# Charge, Grease and Fit: A Nanobody on an Anti-Sigma Factor Antagonist

The target is an anti-sigma factor antagonist from Amycolatopsis acidicola, possibly one domain of it. The binder is a nanobody. Residues are numbered sequentially along each chain shown.

Target sequence: MSEFDEVRSLPVRATDLLRVRREDSASVVVLHFTGDIDLSTAGFLAEQLRLAEESAAPPASLVADLEGVGFLGSAGLMVLARQQEQCERRGIPFLIVGSSRAVVRSIEMAGLETVLRVVPTIQEALAV

Starting binder sequence: EVQLVESGGGLVQAGGSLRLSCVASGISISGDILAWYRQPPGNERDWVATISSRGTNYADSVKGRFTVSRDNAKNTLYLQMNSLEPEDTATYYCWDLLKDIWGQGTLVTVSS

Computed backbone of the complex, before any changes:
């Protein structure tokens, strides 16, 4: 746990830099994220994914829609990878929607293409 | 105490081979997502290779020359580096992604 934000500019809370909109159906919970996923917002990402997984009736798919995400850093990748492992243990499909360079390149540069399941559209995520 | 310790770095001629080790203590790496990164002098840390229960993956620049593996009985991650090039000169780090633990690095210098 590292945190020493001594920046003189006004601090922006994690929820102010990353927003979520949730859509539920009988078989899928979709979280639409907008903003940046970095060290300051990764905790918010993790909490929202955890809440969605806990509220899923068995066994709903969980979808993280990152189309509105402009930056995905290593802290976010760690959260996503942990969520994938948790969902796999429970038999819950976990999919990431993302086609932007920021998302796709970050996953590729961390070597996580075989760990995370990324599809380019919501339509493809729902077809699982 | 929990740590990852890399070893096996050193000076090697271009075309040579080295095997790096990353020994974990205080934790088990079995089942984790583990990666090698490298930081060339004066540059950013770049991804090299990843191993997980689903397999291995490699950066394009090292594919076919480097092999990542692990020995769960020895709690150790390995990087076999063959056909080394001067561009492979860097400090090499191991990372347990799920636990967010980095080693301190081992320096590899490839001379022409």
């Amino acid at each position: 746990m590292s945190e020493f934000d001594e920046v003189r500019s006004l601090p922006v809370r994690a929820t102010d830099l990353l927003r979520v909109r949730r859509e539920d159906s009988a078989s899928v919970v979709v979280l639409h994220f907008t903003g940046d996923i970095d060290l300051s917002t990764a905790g918010f990402l993790a909490e929202q994914l955890r809440l969605a997984e806990e509220s899923a009736a068995p066994p709903a798919s969980l979808v993280a829609d990152l189309e509105g995400v402009g930056f995905l850093g290593s802290a976010g990748l760690m959260v996503l990878a942990r969520q994938q492992e948790q969902c796999e243990r429970r038999g819950i499909p976990f999919l990431i929607v993302g086609s932007s360079r920021a998302v796709v390149r970050s996953i590729e540069m961390a070597g996580l293409e075989t760990v995370l399941r990324v599809v380019p559209t919501i339509q493809e995520a729902l077809a699982v | 105490e929990v740590q990852l310790v890399e070893s096996g770095g050193g000076l090697v001629q271009a075309g040579g081979s080295l095997r790096l080790s990353c020994v974990a203590s205080g934790i088990s790496i079995s089942g984790d997502i583990l990666a090698w990164y490298r930081q060339p002098p004066g540059n950013e840390r770049d991804w090299v290779a990843t191993i997980s229960s689903r397999g291995t993956n490699y950066a394009d620049s090292v594919k076919g020359r480097f092999t990542v593996s692990r020995d769960n009985a020895k709690n150790t991650l390995y990087l076999q580096m063959n056909s080394l090039e001067p561009e492979d000169t860097a400090t090499y780090y191991c990372w347990d992604l799920l636990k967010d633990i980095w080693g301190q690095g081992t320096l590899v210098t490839v001379s022409s």

Structures and outcomes alike are computed here; none has been measured.

## CDR1 and CDR2 against the 110–115 stretch

Trial 1 makes the mutation T50S, in CDR2 of the binder. Bearing the T50S substitution, the binder is predicted to bind the target less strongly than the starting design, which remains the working design. T50 hydrogen-bonds through its side chain to the backbone of the target's A110 and rests against G111. With S50 the model no longer places the residue reliably. Serine keeps the hydroxyl but lacks threonine's methyl group, so that small patch of grease probably matters.

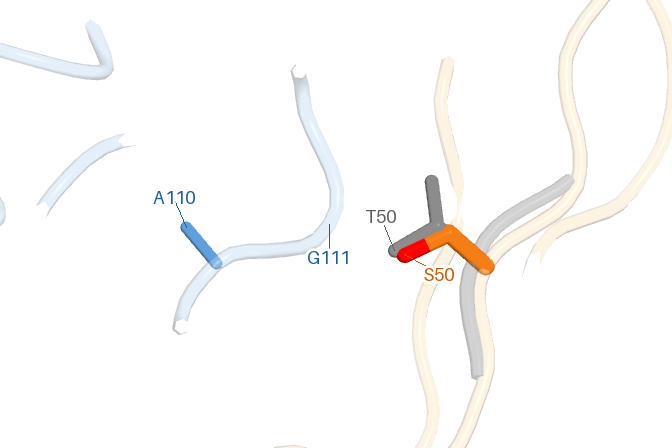
T50S beside target residues A110 and G111, with the old side chain in gray, the new one in orange and the target's residues in blue. Each close-up shows one of several predicted models, with close polar atoms joined by dashes; only those that persist from model to model count as bonds in the text.

Trial 2 makes the mutation I33N, in CDR1. The binder with I33N is predicted to be a weaker hit than the working design, which is kept. I33 lies against the target's V115, one greasy side chain on another. N33 has no dependable placement in the model. A polar amide is a poor partner for valine, which may explain the loss.

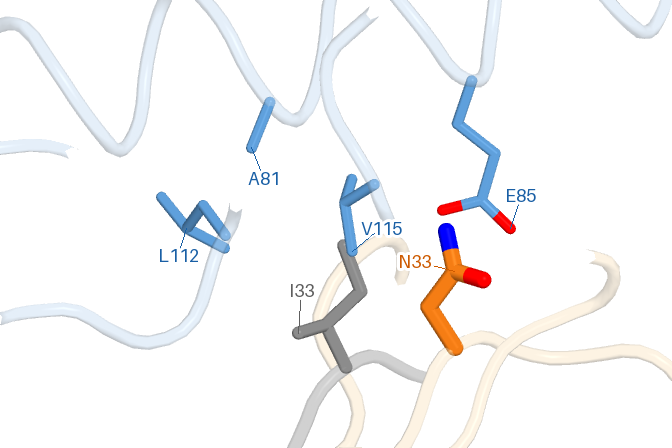
I33N in CDR1, with target residues A81, E85, L112 and V115.

Trial 3 returns to CDR2 with T50N. Within the binder, the T50N change is predicted to decrease affinity for the target, and the working design stands. The contacts at stake are again T50's bond to the backbone of A110 and its touch on G111, and the model gives no trustworthy position for N50. Asparagine can also form hydrogen bonds, but it is larger than threonine and lacks the methyl group, so polarity alone is probably not enough here.

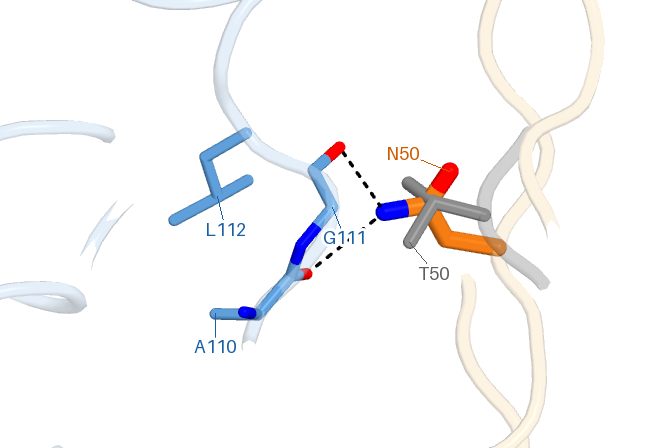
T50N in CDR2, with target residues A110, G111 and L112.

Trial 4 makes the mutation S52L, also in CDR2. Bearing the S52L substitution, the binder is expected to bind the target less strongly, so the working design does not change. S52 only grazes the target's V115. Leucine might seem a natural neighbor for valine, yet the model cannot settle where L52 goes. A likely reason is that the larger side chain does not fit easily at this spot.

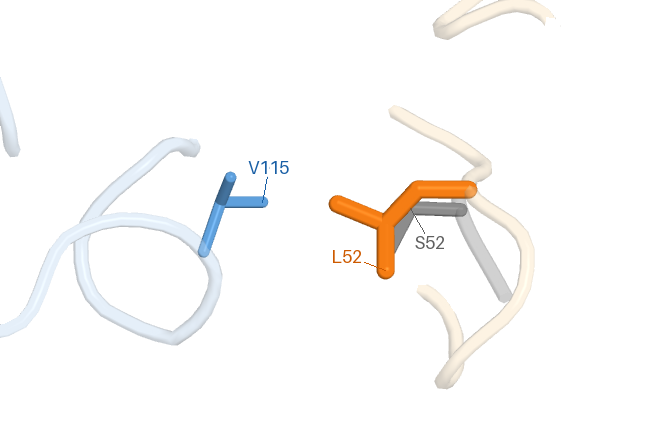
S52L in CDR2, with target residue V115.

## Charges and greasy contacts across the loops

Trial 5 combines I33Y + R54Y + N57K, one mutation in CDR1 and two in CDR2. The binder with these three is predicted to be a weaker hit than the working design, which is retained. Beforehand, I33 touches V115, R54 forms a salt bridge with the target's E88 and lies against T114, and N57 hydrogen-bonds to E113. None of the new residues is placed with confidence. R54Y removes a positive charge facing an acid, a plausible cost, but the trial cannot divide the loss among the three.

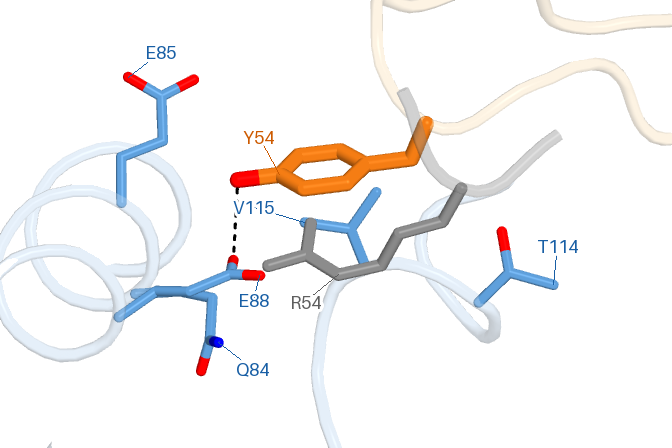
R54Y in CDR2, with target residues Q84, E85, E88, T114 and V115.

Trial 6 combines I33T + T50R + L97Q, spanning all three CDRs. Within the binder, this set of changes is predicted to decrease affinity for the target, and the working design is unaltered. I33 gives up its place on V115, T50 its contacts with A110 and G111, and L97 its greasy hold on the target's M78 and L112. The model offers no reliable arrangement in return. Two greasy side chains become polar, which probably hurts, though the share of each mutation is unknown.

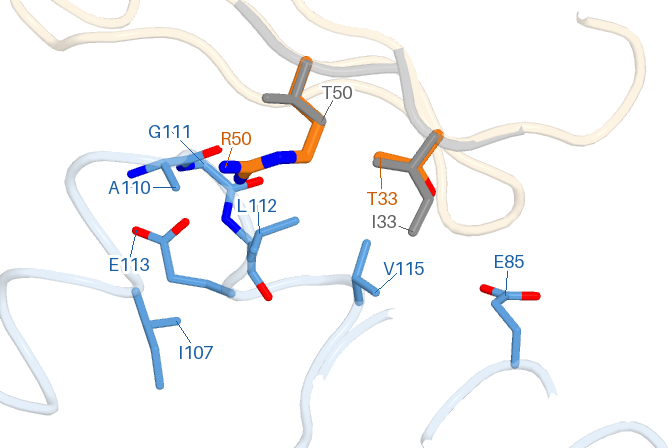
T50R and I33T laid onto the earlier design's pose, with target residues E85, I107, A110, G111, L112, E113 and V115.

Trial 7 combines S53R + R54K in CDR2 with D100N in CDR3. Bearing these substitutions, the binder is predicted to bind the target more strongly, and all three mutations enter the working design. S53 has no lasting contact with the target, whereas R53 forms salt bridges with E85 and E88. K54 keeps the bridge to E88 but gives up R54's contact with T114. N100 rests on M78, as D100 did. A second positive charge near two acids is a reasonable explanation, but the three mutations are not tested apart.

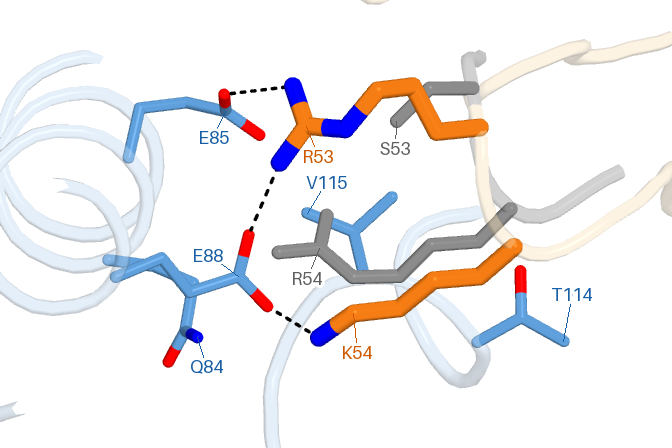
R54K and S53R in CDR2, with target residues Q84, E85, E88, T114 and V115.

Trial 8 makes the mutation K99H, in CDR3. The binder with K99H is predicted to be a comparable hit to the working design, and the mutation is not carried forward. Both K99 and H99 make only slight contact with the target's R82. Elsewhere, I33 reaches L112, Y37 bonds to the backbone of M109 and W95 meets S74, while L98 loses its contact with E85. Position 99 itself seems to contribute little, whichever side chain it holds.

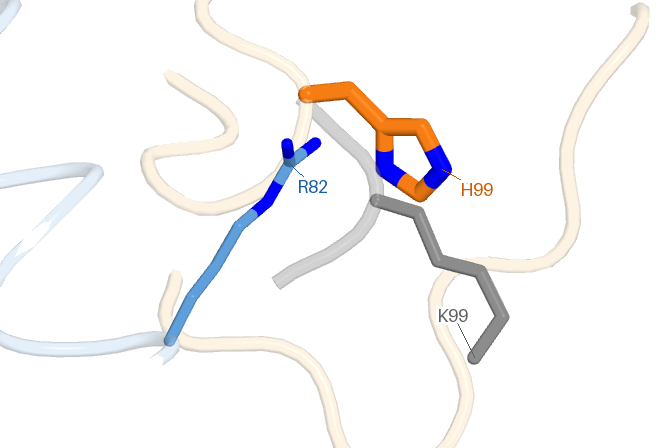
K99H in CDR3, with target residue R82.

Trial 9 makes the mutation N57I, in CDR2. Within the binder, the N57I change is not predicted to alter affinity for the target appreciably, and N57 stays in the working design. N57 hydrogen-bonds to E113; I57 instead lies against G111 and E113, and I33 gains a contact with L112. The greasy contact perhaps roughly repays the lost hydrogen bond.

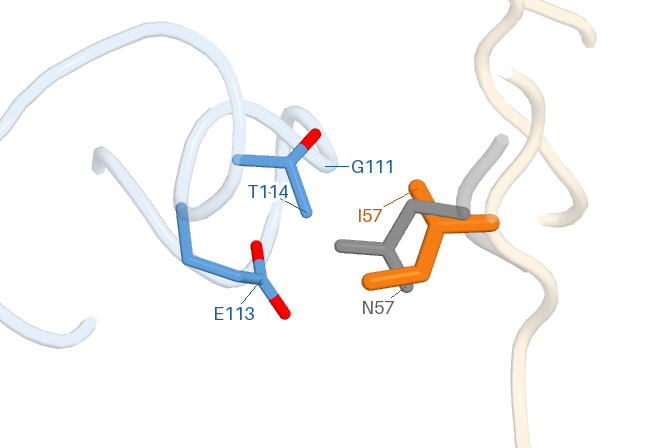
N57I in CDR2, with target residues G111, E113 and T114.

Trial 10 makes the mutation L97I, in CDR3. Bearing the L97I substitution, the binder is predicted to bind the target far more strongly, and I97 joins the working design. Both L97 and I97 sit against the target's L112. Around them, I33 also reaches L112, Y37 bonds to the backbone of M109 and W95 meets S74. Those same gains accompany K99H without any predicted benefit, so the contacts do not explain the size of this improvement. Isoleucine's different shape may simply fit better.

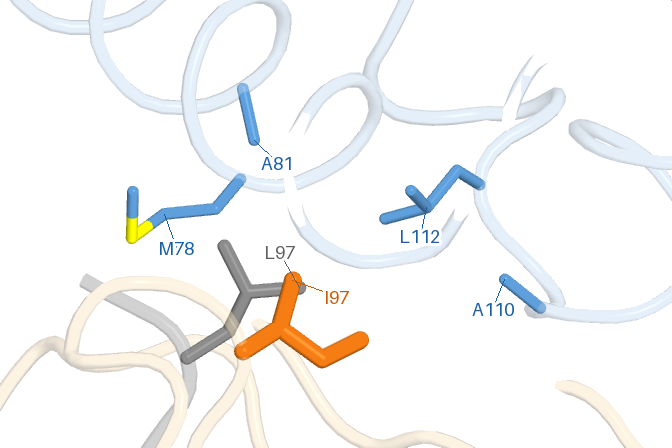
L97I in CDR3, with target residues M78, A81, A110 and L112.

## CDR1 and CDR2 beside I97

Trial 11 makes the mutation S30A, in CDR1. The binder with S30A is predicted to be a comparable hit to the working design, and S30 is kept. Neither serine nor alanine at this position has a lasting contact with the target. The result is what one would expect of a residue outside the interface.

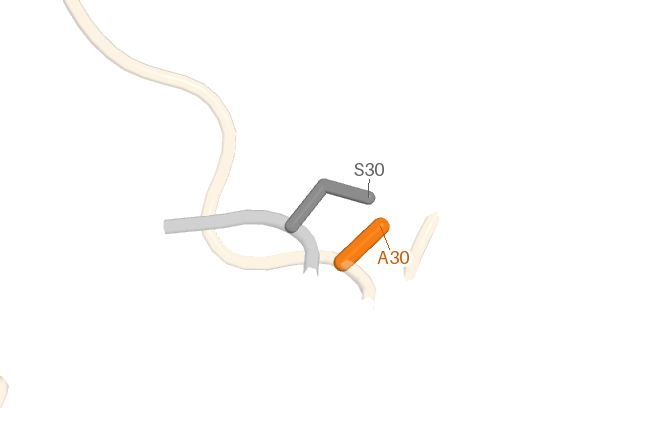
S30A in CDR1, with no target residue close enough to be drawn.

Trial 12 makes the mutation I33T, on its own. Within the binder, the I33T change is predicted to decrease affinity for the target by a large margin, and I33 remains. In the working design I33 lies against both L112 and V115, while T33 has no position the model can support. Threonine is smaller and more polar than isoleucine, so it probably makes a poorer partner for these two greasy residues.

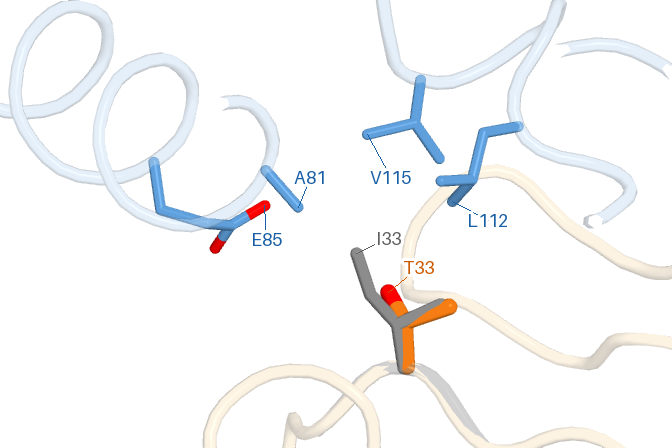
I33T laid onto the earlier design's pose, with target residues A81, E85, L112 and V115.

Trial 13 makes the mutation S52N, in CDR2. Bearing the S52N substitution, the binder is predicted to bind the target far less strongly, and S52 is retained. S52 only brushes V115, whereas N52 hydrogen-bonds to T114 and rests on V115. At the same time, K54 loses its salt bridge with E88. The local gains may cost more than they bring if the larger side chain disturbs this charge pair.

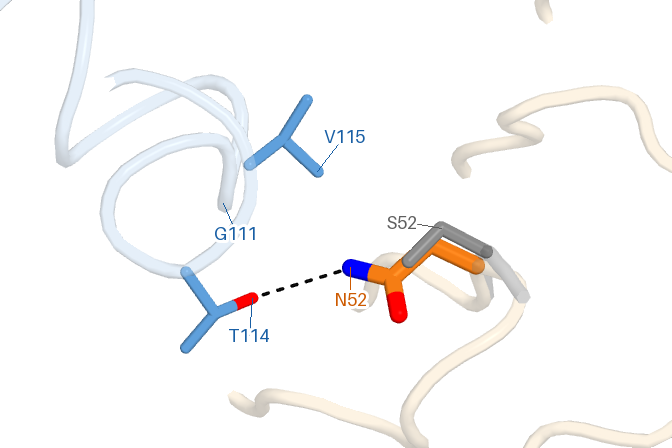
S52N in CDR2, with target residues G111, T114 and V115.

Trial 14 makes the mutation N57D, in CDR2. The binder with N57D is predicted to be a far weaker hit than the working design, which keeps N57. In this background N57 touches G111, E113 and T114 only lightly. D57 puts a negative charge close to the negative charge of E113, and repulsion between them is the likely cause.

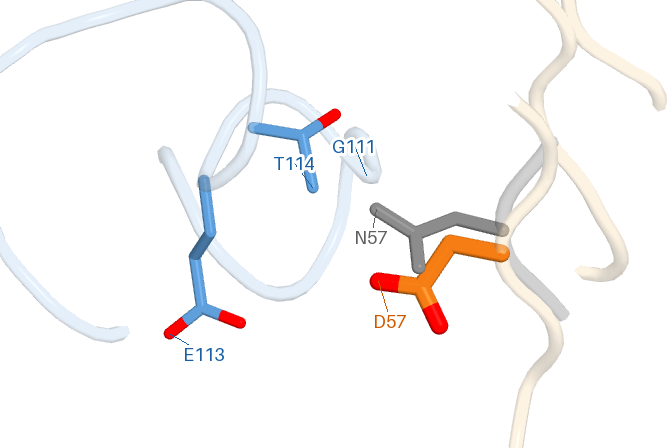
N57D in CDR2, with target residues G111, E113 and T114.

## Combined changes in CDR2 and CDR3, and position 33

Trial 15 combines I97L + L98F + N100G, all in CDR3. Within the binder, these changes are predicted to decrease affinity for the target greatly, so the working design holds. L97 touches M78 as well as L112, and F98 keeps L98's contacts with A81, R82 and E85, along with its backbone hydrogen bond to R82. G100 loses N100's contact with M78. Because L97I alone brings a large predicted gain, its reversal probably accounts for part of the loss; the effects of L98F and N100G remain unseparated.

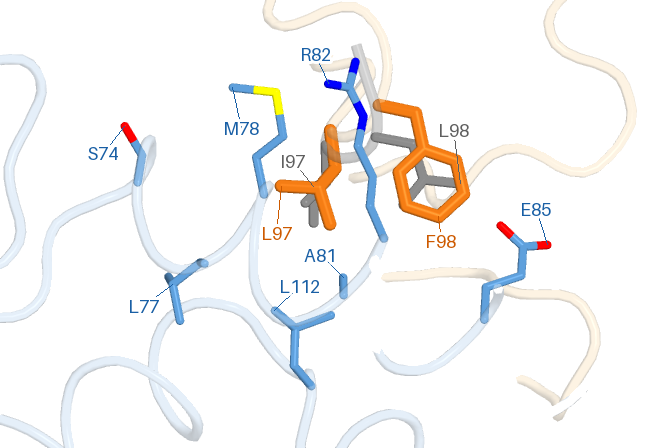
L98F and I97L in CDR3, with target residues S74, L77, M78, A81, R82, E85 and L112.

Trial 16 makes the mutation I33W, in CDR1. Bearing the I33W substitution, the binder is predicted to bind the target far less strongly, and I33 stays. W33 spreads over A81, Q84, E85, L112, V115 and L116 and hydrogen-bonds to E85. K54 also meets V115 and W95 meets L77, while T50 loses its contact with G111. More contact does not bring a better prediction here; tryptophan may be too bulky for the site.

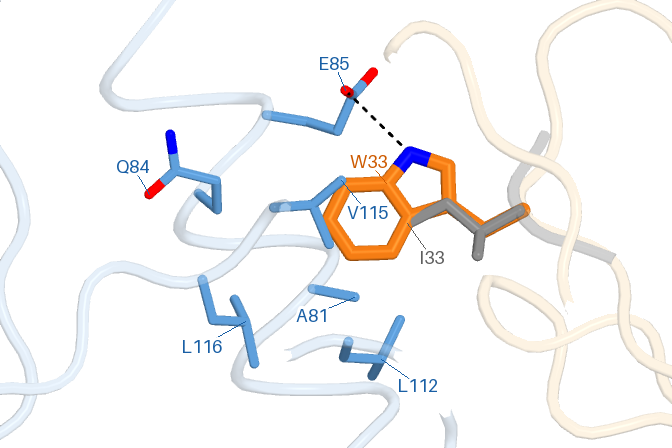
I33W in CDR1, with target residues A81, Q84, E85, L112, V115 and L116.

Trial 17 combines R53Q + N57S in CDR2 with L98Q in CDR3. The binder with these three is predicted to be a far weaker hit than the working design, which is left intact. R53's salt bridges with E85 and E88 vanish, since Q53 has no lasting contact. S57 only grazes G111. Q98 hydrogen-bonds to E85 and still touches R82, but loses L98's contact with A81 and its backbone bond to R82. Losing a positive charge and a greasy side chain probably hurts, though their shares cannot be told apart.

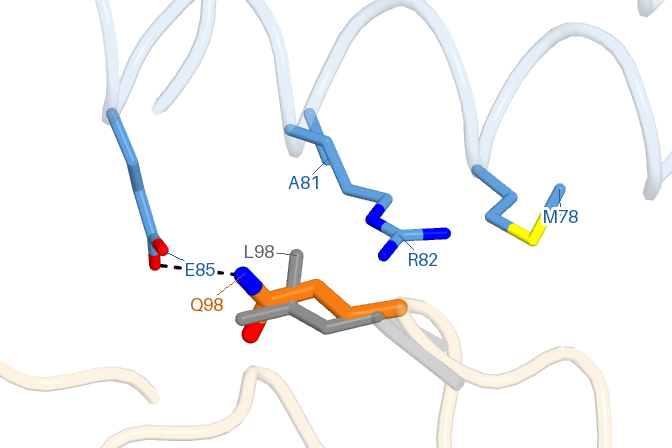
L98Q in CDR3, with target residues M78, A81, R82 and E85.

## Position 57 at the edge of CDR2

Trial 18 makes the mutation N57G. Within the binder, the N57G change is predicted to decrease affinity for the target by a large margin, and N57 stays. G57 has no lasting contact, where N57 had light ones with G111, E113 and T114. Y37 gains contacts with M109 and A110, including a hydrogen bond to the backbone of A110, without rescuing the prediction. Such slight lost contacts do not fully explain so large a drop; glycine's extra flexibility may add to it.

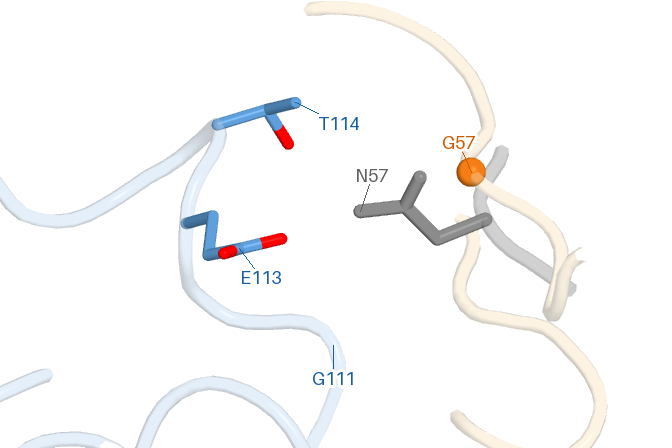
N57G in CDR2, with target residues G111, E113 and T114.

Trial 19 makes the mutation N57I, now in the background that carries I97. Bearing the N57I substitution, the binder is predicted to bind the target more strongly, and I57 enters the working design. I57 rests firmly against E113 and T114, which N57 only grazed. In trial 9 the same mutation gave up a hydrogen bond to E113; here there is no such bond to lose, which may be why the balance now favors isoleucine.

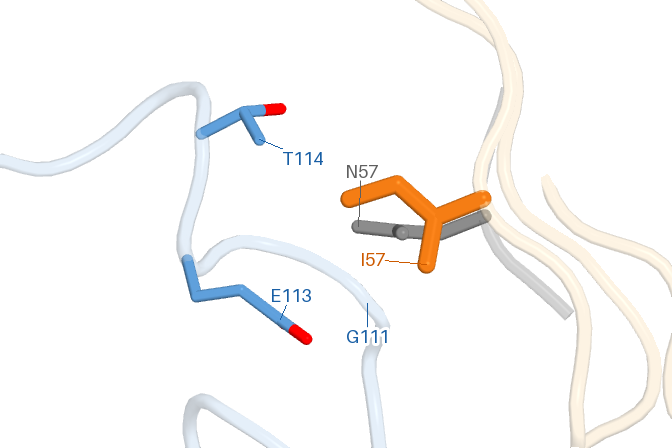
N57I in CDR2, with target residues G111, E113 and T114.

## The finished interface

The overall best design is the product of trial 19. It differs from the start by S53R, R54K, N57I, L97I and D100N, and is predicted to be a far stronger binder than the starting design.

Final binder sequence: EVQLVESGGGLVQAGGSLRLSCVASGISISGDILAWYRQPPGNERDWVATISRKGTIYADSVKGRFTVSRDNAKNTLYLQMNSLEPEDTATYYCWDILKNIWGQGTLVTVSS

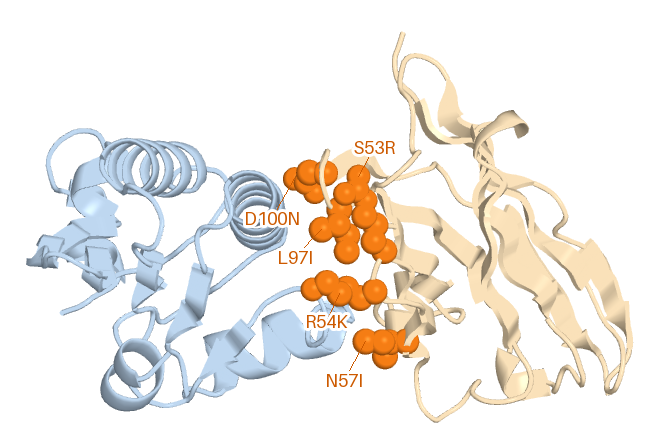
The whole final complex, with the target in pale blue, the binder in pale orange and the side chains that differ from the start as orange spheres.

## What this target wants from a binder

The predictions favor a greasy center with a positive charge beside it. At position 33, isoleucine lies against L112 and V115. Threonine and tryptophan each fare far worse alone, asparagine also loses, and tyrosine appears only in a losing combination. The site seems to want a greasy side chain of moderate size.

Position 97 favors isoleucine over leucine against L112, although the contacts do not show why the difference is so large. Position 98 holds leucine on A81 and R82. Its replacements were tried only in combinations, so the case for keeping it is weaker.

At position 50, threonine suits A110 and G111 through both its hydroxyl and its methyl group; serine and asparagine are each predicted to be worse. Position 52 favors small serine, even though asparagine makes more local contacts.

Near E85 and E88, positive side chains at positions 53 and 54 look favorable. The final model clearly shows K54 paired with E88, but the benefit of S53R was never isolated from R54K and D100N. At position 57, isoleucine is favored alongside I97, while aspartate near E113 and contact-poor glycine are best avoided.

Positions 30 and 99 appear tolerant of the changes tried. W47, Y37 and W95 also touch the target in the final model, but they were never varied, so their importance remains untested. The broader lesson is that extra contacts do not guarantee a better prediction: size, charge and the neighboring residues have to agree.